# Side-chain replacements in a minibinder against ribosomal protein S6

The target was ribosomal protein S6 from Lasiosphaeria, or possibly one domain of it. The site comprised a helix face, a neighboring strand and nearby loops.

Target sequence: MLYEVIGMVRQGNLNEVKELVLIAGKTVLQQGGVIRDIKNWGTFMLPSSASLNQVRHTRAHYFLMRYDASTKTHREVYRELARDPRVIRATGVTLGNNKLETLSKFGPMNWRRMD

Starting binder, 63 residues: MKEEFLKRVKALQEAFGDGLYDVELMERIIDKFEKNESTKSLKELMVDAFEIIMDYMEEEEEQ

This is the structural model for those sequences.
């Protein structure tokens, strides 16, 4: 089963993004899944400001991961990202109209469209 | 088995795109595999490879 998650990570420390990608990817691999795609999109404005630990954020560092895994594995990946205090927002499988295209257009998203 | 490991590692590298096909990176991955293949499962070896790839990416970005 193919799943996708998008992580929106607080700014200020690039190592936090890499640690979160590691957490997600290790969970997939430890349970026998296959990682299909990893994207580091960089820092963009959120479509609306969001609170994390009662701190307001207007920007986030976005990463994306696609993988083949069990439903159990996907739920664990999503749960790990969604409850992490470094993650402003995590979005799973329901990528379709989560305003990501709007966020991508904040910066010059004219490079390749990542497809 | 080494052949299956390398096949899975290549699939993993493809997930990161073209910038991760580096001979030095592959040498690090293979060296880790050879040191641990008798004591670790294939899943554990894949986690090790992923860690090496992610560390390699951090080295590039910090320079």
């Amino acid at each position: 089963m193919l799943y996708e998650v998008i992580g929106m990570v607080r700014q200020g420390n690039l190592n936090e993004v890499k640690e979160l990608v590691l957490i997600a990817g290790k969970t997939v691999l430890q349970q026998g899944g296959v990682i299909r795609d990893i994207k580091n999109w960089g820092t963009f404005m959120l479509p609306s400001s969001a609170s994390l630990n009662q701190v307001r954020h207007t920007r986030a560092h976005y990463f994306l991961m696609r993988y083949d895994a069990s439903t159990k594995t996907h739920r664990e990946v999503y749960r790990e990202l969604a409850r992490d205090p470094r993650v402003i927002r995590a979005t799973g499988v329901t990528l379709g109209n989560n305003k990501l295209e709007t966020l991508s257009k904040f910066g010059p998203m004219n490079w390749r469209r990542m497809d | 088995m080494k052949e299956e490991f390398l096949k899975r590692v290549k699939a993993l590298q493809e997930a990161f795109g073209d910038g991760l096909y580096d001979v030095e990176l592959m040498e690090r991955i293979i060296d880790k595999f050879e040191k641990n293949e008798s004591t670790k499962s294939l899943k554990e070896l894949m986690v090790d490879a992923f860690e090496i790839i992610m560390d390699y990416m951090e080295e590039e970005e910090e320079q």

All structures and outcomes were computed, so every statement about binding is a prediction from a modeled interface rather than a measurement.

The binder's first helix lay against the target strand at Ile35 to Ile38, and its third helix against the target helix at Lys18 to Gln30. Each variant carried replacements in the binder and was compared with the baseline, the best design up to that point.

## F50M and M54D

Binder Phe50 packed against target Val21, Leu22, Gly25, Leu29, Ile35 and Ile38, and Met54 against target Lys18, Val21 and Leu22. Predicted affinity fell sharply, and no reliable pose emerged. Losing the ring while placing a carboxylate on nonpolar surface probably disrupted the hydrophobic center.

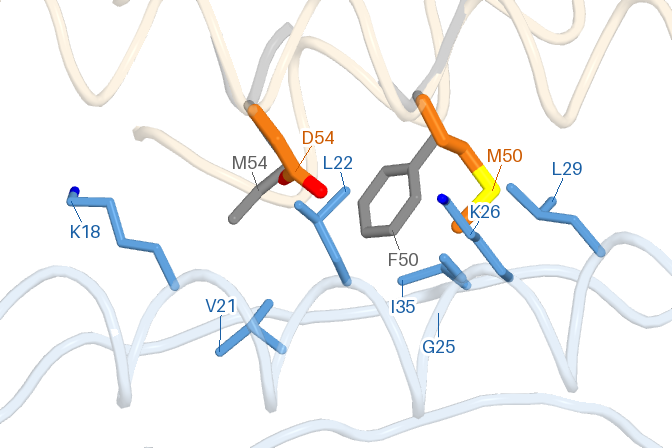
F50M and M54D overlaid on the baseline pose near target Val21, Leu22 and Leu29, with old side chains gray, new ones orange and target residues blue. Only one of the repeated predictions is pictured each time, with dashes for its possible hydrogen bonds; the text goes by what most predictions agree on, which may be fewer bonds.

## A15E, F16W, F50Y and E62R

Binder Ala15 lay against target Ile35, Arg36 and Asp37, with a backbone hydrogen bond to Ile38. Phe16 touched target Ile38, Phe50 filled the hydrophobic patch, and Glu62 had no stable partner. The variant ranked far lower and could not be placed confidently. Glutamate may have fitted poorly beside target Asp37, although no replacement was isolated.

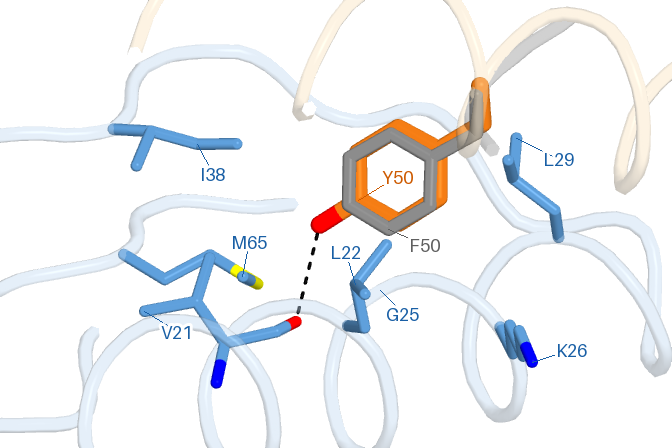
F50Y with target Val21, Leu22, Gly25 and Leu29.

## K43I, F50Q, E58Q and E61R

Besides the central Phe50, this variant altered binder Lys43, which touched target Gly32, Glu58, which touched target Lys18, and the unengaged Glu61. It was predicted to destabilize the complex severely. The binding mode became uncertain, plausibly because polar glutamine suited the hydrophobic patch poorly.

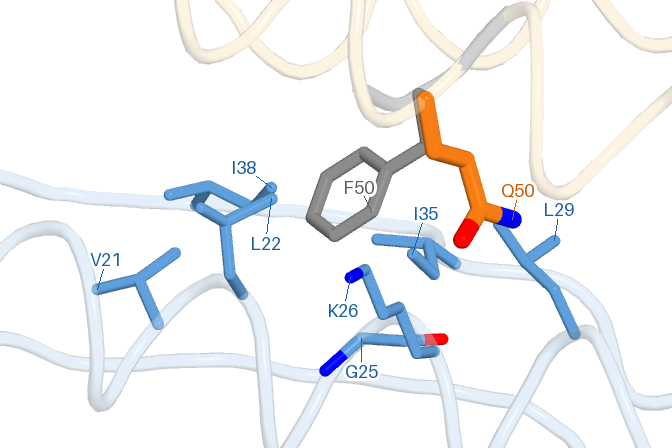
F50Q overlaid on the baseline pose near target Leu22, Leu29 and Ile35.

## L12Q and A15F

Binder Leu12 and Ala15 both rested on target Ile35, with Ala15 reaching along the strand. Predicted affinity decreased greatly, leaving no dependable pose. Glutamine may have weakened nonpolar packing, and phenylalanine may have crowded the closely approaching backbones.

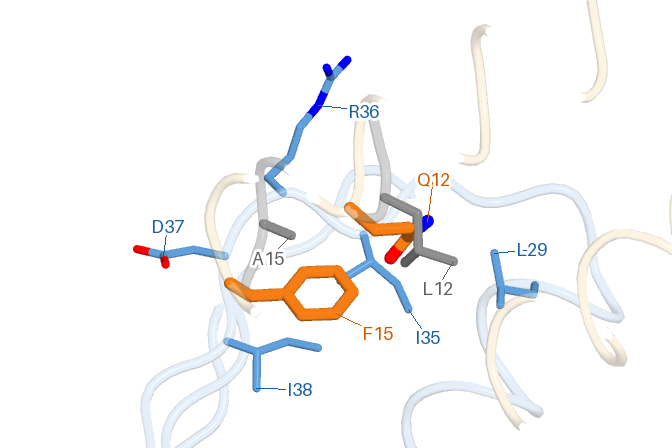
L12Q and A15F overlaid on the baseline pose near target Ile35 to Ile38.

## A15G and F16W

Binder Ala15 and Phe16 both met the target strand, at Ile35 to Ile38. The variant ranked lower. Gly15 kept the backbone hydrogen bond but lost the packing, Trp16 still touched target Ile38, and Lys43 gained contact with target Gln30. The missing methyl group, which also favors helix formation, was a likely cost.

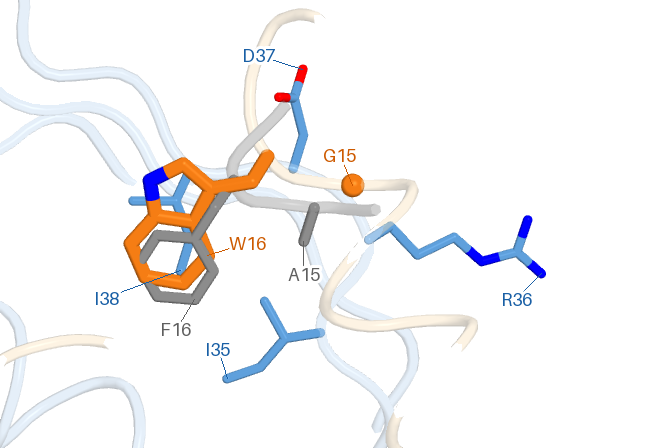
A15G and F16W with target Ile35 to Ile38.

## V47I and E58D

Binder Val47 packed against target Lys26, Leu29 and Gln30, and Glu58 against target Lys18. Predicted affinity was essentially unchanged, and neither replacement was retained. Ile47 kept the same partners, while Asp58 added a salt bridge to Lys18, perhaps too exposed to contribute much.

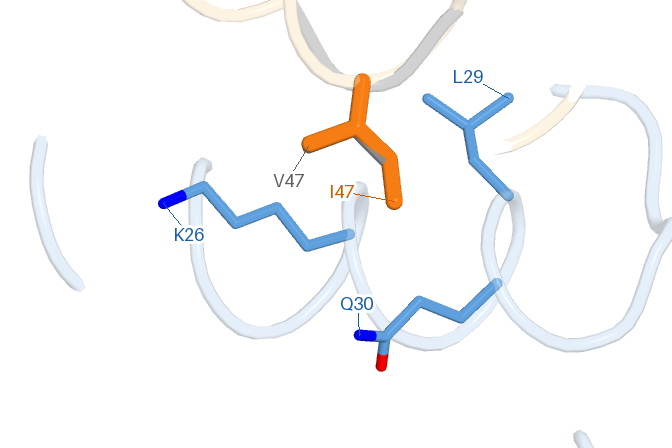
V47I near target Lys26, Leu29 and Gln30, with the baseline binder overlaid on the new pose.

## F16L, K43H, V47I and F50I

Binder Phe16 touched target Ile38, Lys43 touched Gly32, and Val47 and Phe50 shared target Leu29. Together, the replacements were predicted to impair binding severely. No credible pose remained. Since V47I had appeared tolerated, a likelier cause was branched Ile50 failing to cover the ring's broad footprint.

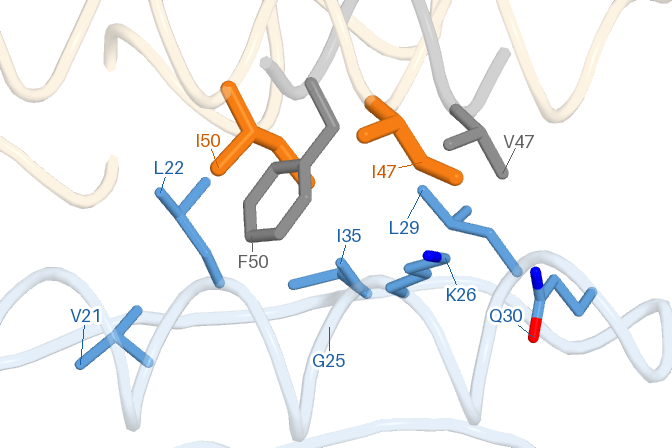
F50I and V47I with target Leu22, Lys26, Leu29 and Gln30.

## L12F and M46F

Binder Leu12 packed against target Ile35, while Met46 only grazed target Leu29. The variant ranked far lower, without a well-defined pose. Two added rings may have overfilled the space around these neighboring target residues.

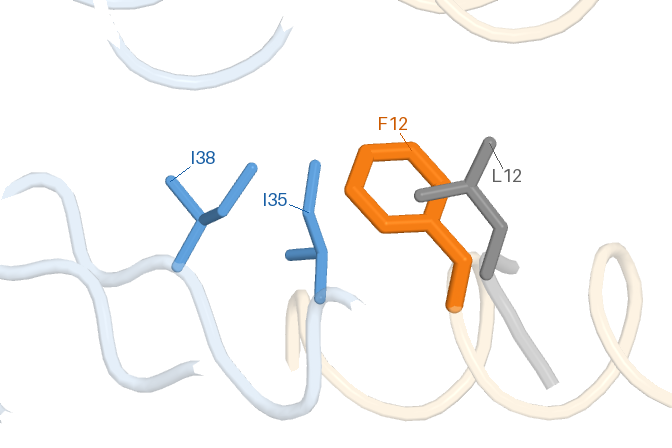
L12F with target Ile35 and Ile38.

## L12F, K43E, M46V and E58Q

Binder Leu12, Lys43 and Glu58 touched target Ile35, Gly32 and Lys18, respectively, and Met46 brushed Leu29. Predicted affinity decreased. Phe12 and Val46 both packed on target Leu29, Glu43 made only glancing contacts, and Gln58 hydrogen-bonded to target Asn15 while still touching Lys18. Phe50 lost target Val21, suggesting that repacking had shifted the central ring.

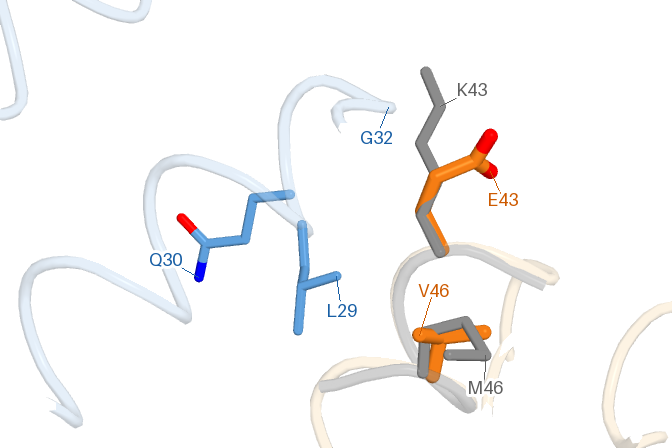
K43E and M46V with target Leu29, Gln30 and Gly32.

## A15G, F16K, E58G and E61W

Binder Ala15 and Phe16 held the target strand, Glu58 touched target Lys18, and Glu61 was free. This combination was predicted to destabilize the complex. Trp61 reached target Leu14, Val17, Lys18 and Asn40, but the other replaced positions barely met the target. The backbone hydrogen bond disappeared, as did Val47's contact with target Gln30. New peripheral packing apparently could not offset these losses.

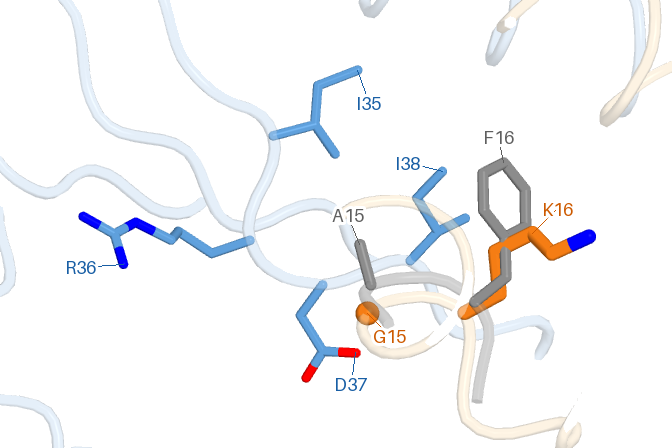
A15G and F16K with target Ile35 to Ile38.

## K7R and F16L

Binder Lys7 had no persistent contact, and Phe16 packed against target Ile38. The variant ranked level with the baseline and was not adopted. Arg7 stayed unengaged and Leu16 kept the Ile38 contact, suggesting that position 16 did not require a ring.

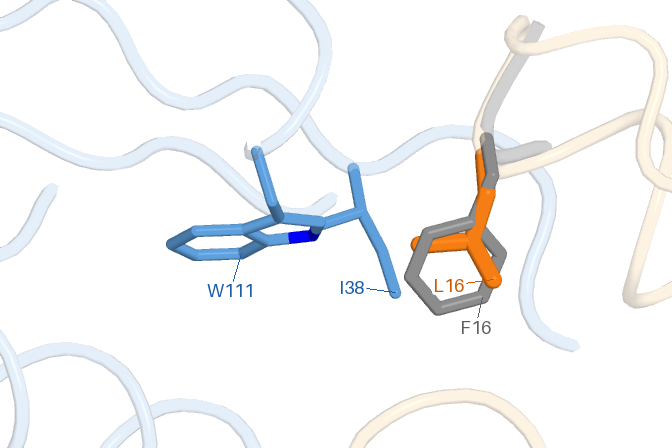
F16L with target Ile38 and Trp111.

## F50Y and E61D

Binder Phe50 occupied the hydrophobic patch, whereas Glu61 lacked a partner. Predicted affinity held about steady, so the starting design remained the baseline. Tyr50 packed on target Leu22, Gly25, Lys26, Leu29 and Ile35 and hydrogen-bonded to the Val21 backbone. Asp61 touched target Arg112 and bonded to its backbone, and Met57 gained target Trp111. Tyrosine probably fitted because it preserved the ring and found a partner for its hydroxyl.

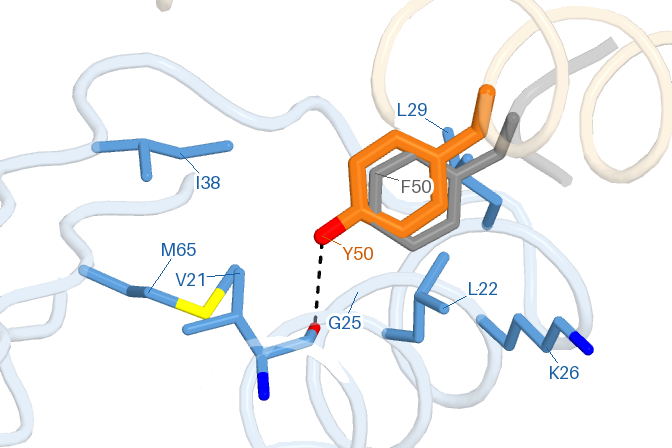
F50Y with target Val21, Leu22, Lys26 and Leu29.

## L12G and F50L

Binder Leu12 and Phe50 both contacted target Ile35, with Phe50 also spanning the target helix. A steep fall in predicted affinity followed, and the pose was unresolved. Shrinking both side chains likely left the interface underpacked.

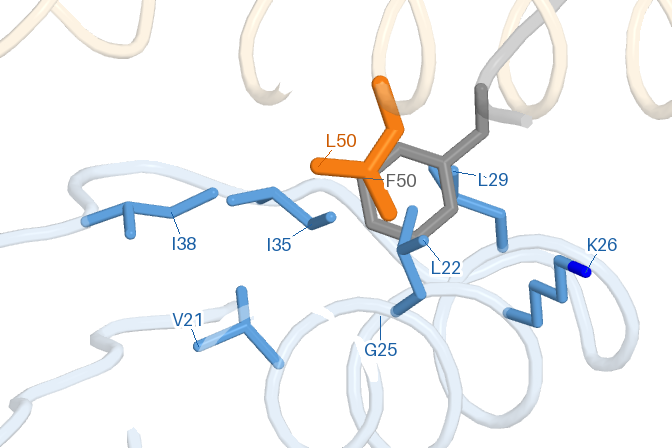
F50L with target Leu22, Leu29, Ile35 and Ile38.

## A11I and K43N

Binder Ala11 skimmed target Ile35, and Lys43 rested on target Gly32. The pair was predicted to improve binding and was carried into a new baseline. Ile11 lightly touched target Val34, Ile35 and Arg36, while Asn43 packed against target Gln30 and hydrogen-bonded to its backbone. The short amide may have secured the end of the target helix, though its effect was not separated from Ile11's.

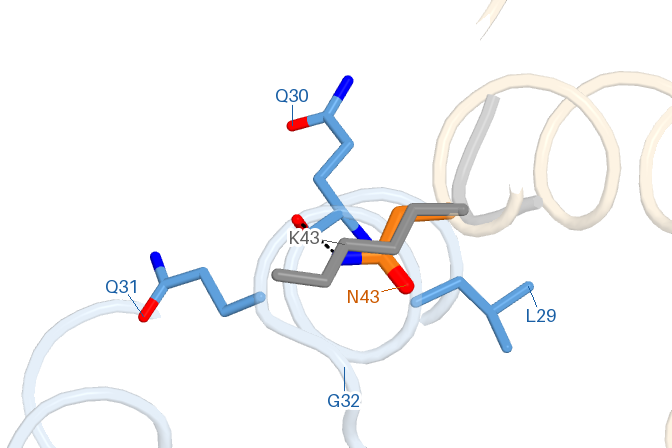
K43N with target Leu29 to Gly32.

## A15D, N43D, E51Q and E61S

Binder Ala15 lay on the strand, Asn43 bonded to target Gln30, Glu51 formed a salt bridge with target Lys26, and Glu61 grazed target Asn40. Predicted affinity fell markedly. Asp15 kept alanine's contacts, Asp43 lost the hydrogen bond, and Ser61 was unengaged. Gln51 touched target Leu22 and Lys26, with a hydrogen bond replacing the salt bridge. Likely costs included the lost ion pair, Asp43's inability to donate to a backbone carbonyl, and new negative charge beside target Asp37.

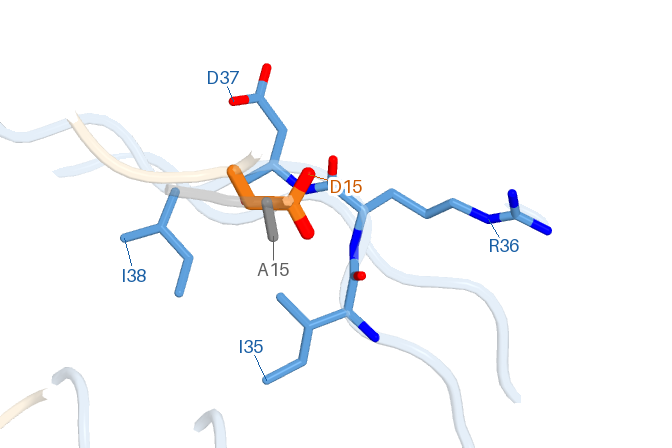
A15D with target Ile35 to Ile38.

## I30M and E62N

Neither binder Ile30, in the second helix, nor Glu62, near the C terminus, had a lasting target contact. The variant ranked higher and became the baseline. Both new residues also stayed clear of the target, so contacts did not explain the gain.

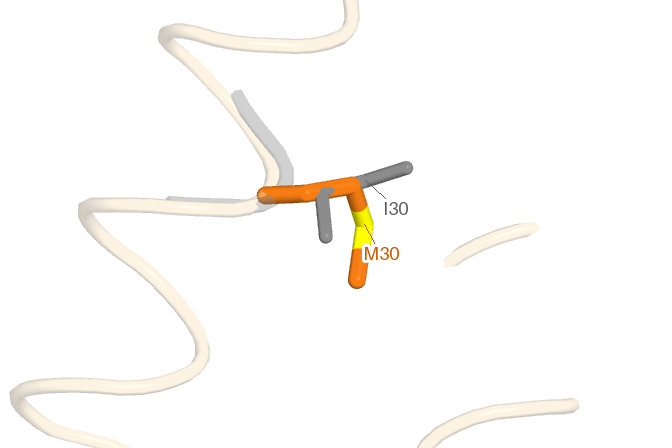
I30M, with no target residue close enough to draw.

## Q13M, D18E, D22S and E60L

Binder Gln13 in the first helix, loop residues Asp18 and Asp22, and Glu60 in the third helix all lacked steady contacts. Predicted affinity rose, and all four replacements were kept. Only Leu60 reached the target, brushing Arg112, which left the improvement largely unexplained.

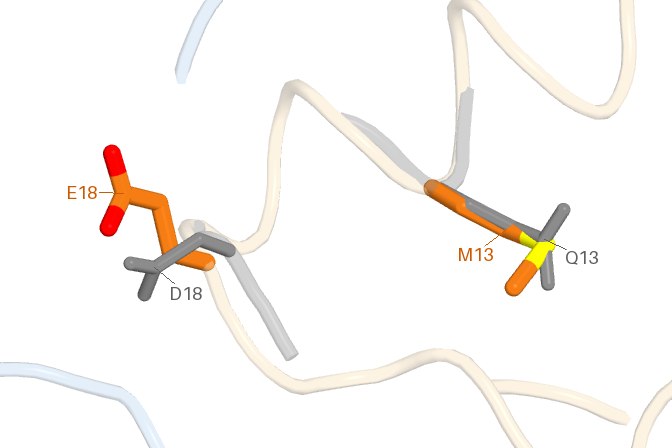
D18E and Q13M, with no target residue close enough to draw.

## G19E and M46W

Binder Gly19, in a loop, lightly touched target Arg112, as Met46 did target Leu29. The variant was predicted to impair binding and was discarded. Glu19 lost its contact, Trp46 still only grazed Leu29, and Asn43 no longer packed on target Gln30. The indole may have displaced its neighbor, or the loop may have needed glycine's flexibility.

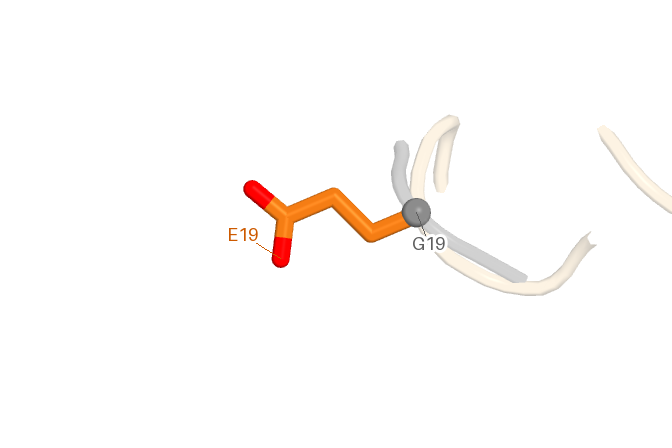
G19E, with no target residue close enough to draw.

## Final design and target preferences

The best design combined A11I, Q13M, D18E, D22S, I30M, K43N, E60L and E62N. It ranked far higher than the start, with a confidently modeled interface.

Final sequence: MKEEFLKRVKILMEAFGEGLYSVELMERIMDKFEKNESTKSLNELMVDAFEIIMDYMEELENQ

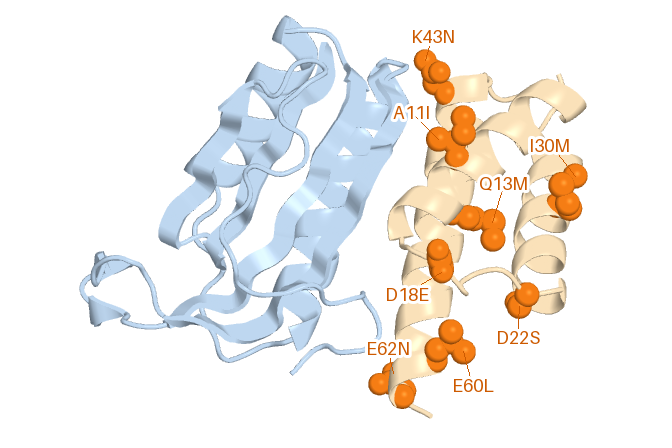
The final complex, with the target pale blue, the binder pale orange and side chains differing from the start as orange spheres.

The predictions favored an aromatic ring at binder position 50, phenylalanine or tyrosine, over the target patch around Leu22, Gly25 and Leu29. Nonpolar residues surrounded it: leucine at 12, phenylalanine or leucine at 16, valine or isoleucine at 47, and methionine at 54. Alanine suited position 15, where the backbone bonded to target Ile38.

At the rim, the favored design paired Asn43 with the target Gln30 backbone, Glu51 with target Lys26, and Asp55 and Glu58 with target Lys18. Binder Met54 and Met57 also packed on target Trp111, and Glu61 on target Arg112 and Met114.

The predictions argued against nonaromatic residues at 50, glycine, acids or a ring at 15, replacing Leu12, and bulky rings at 46. Because replacements were always tested in combination, these preferences for individual positions remained inferences.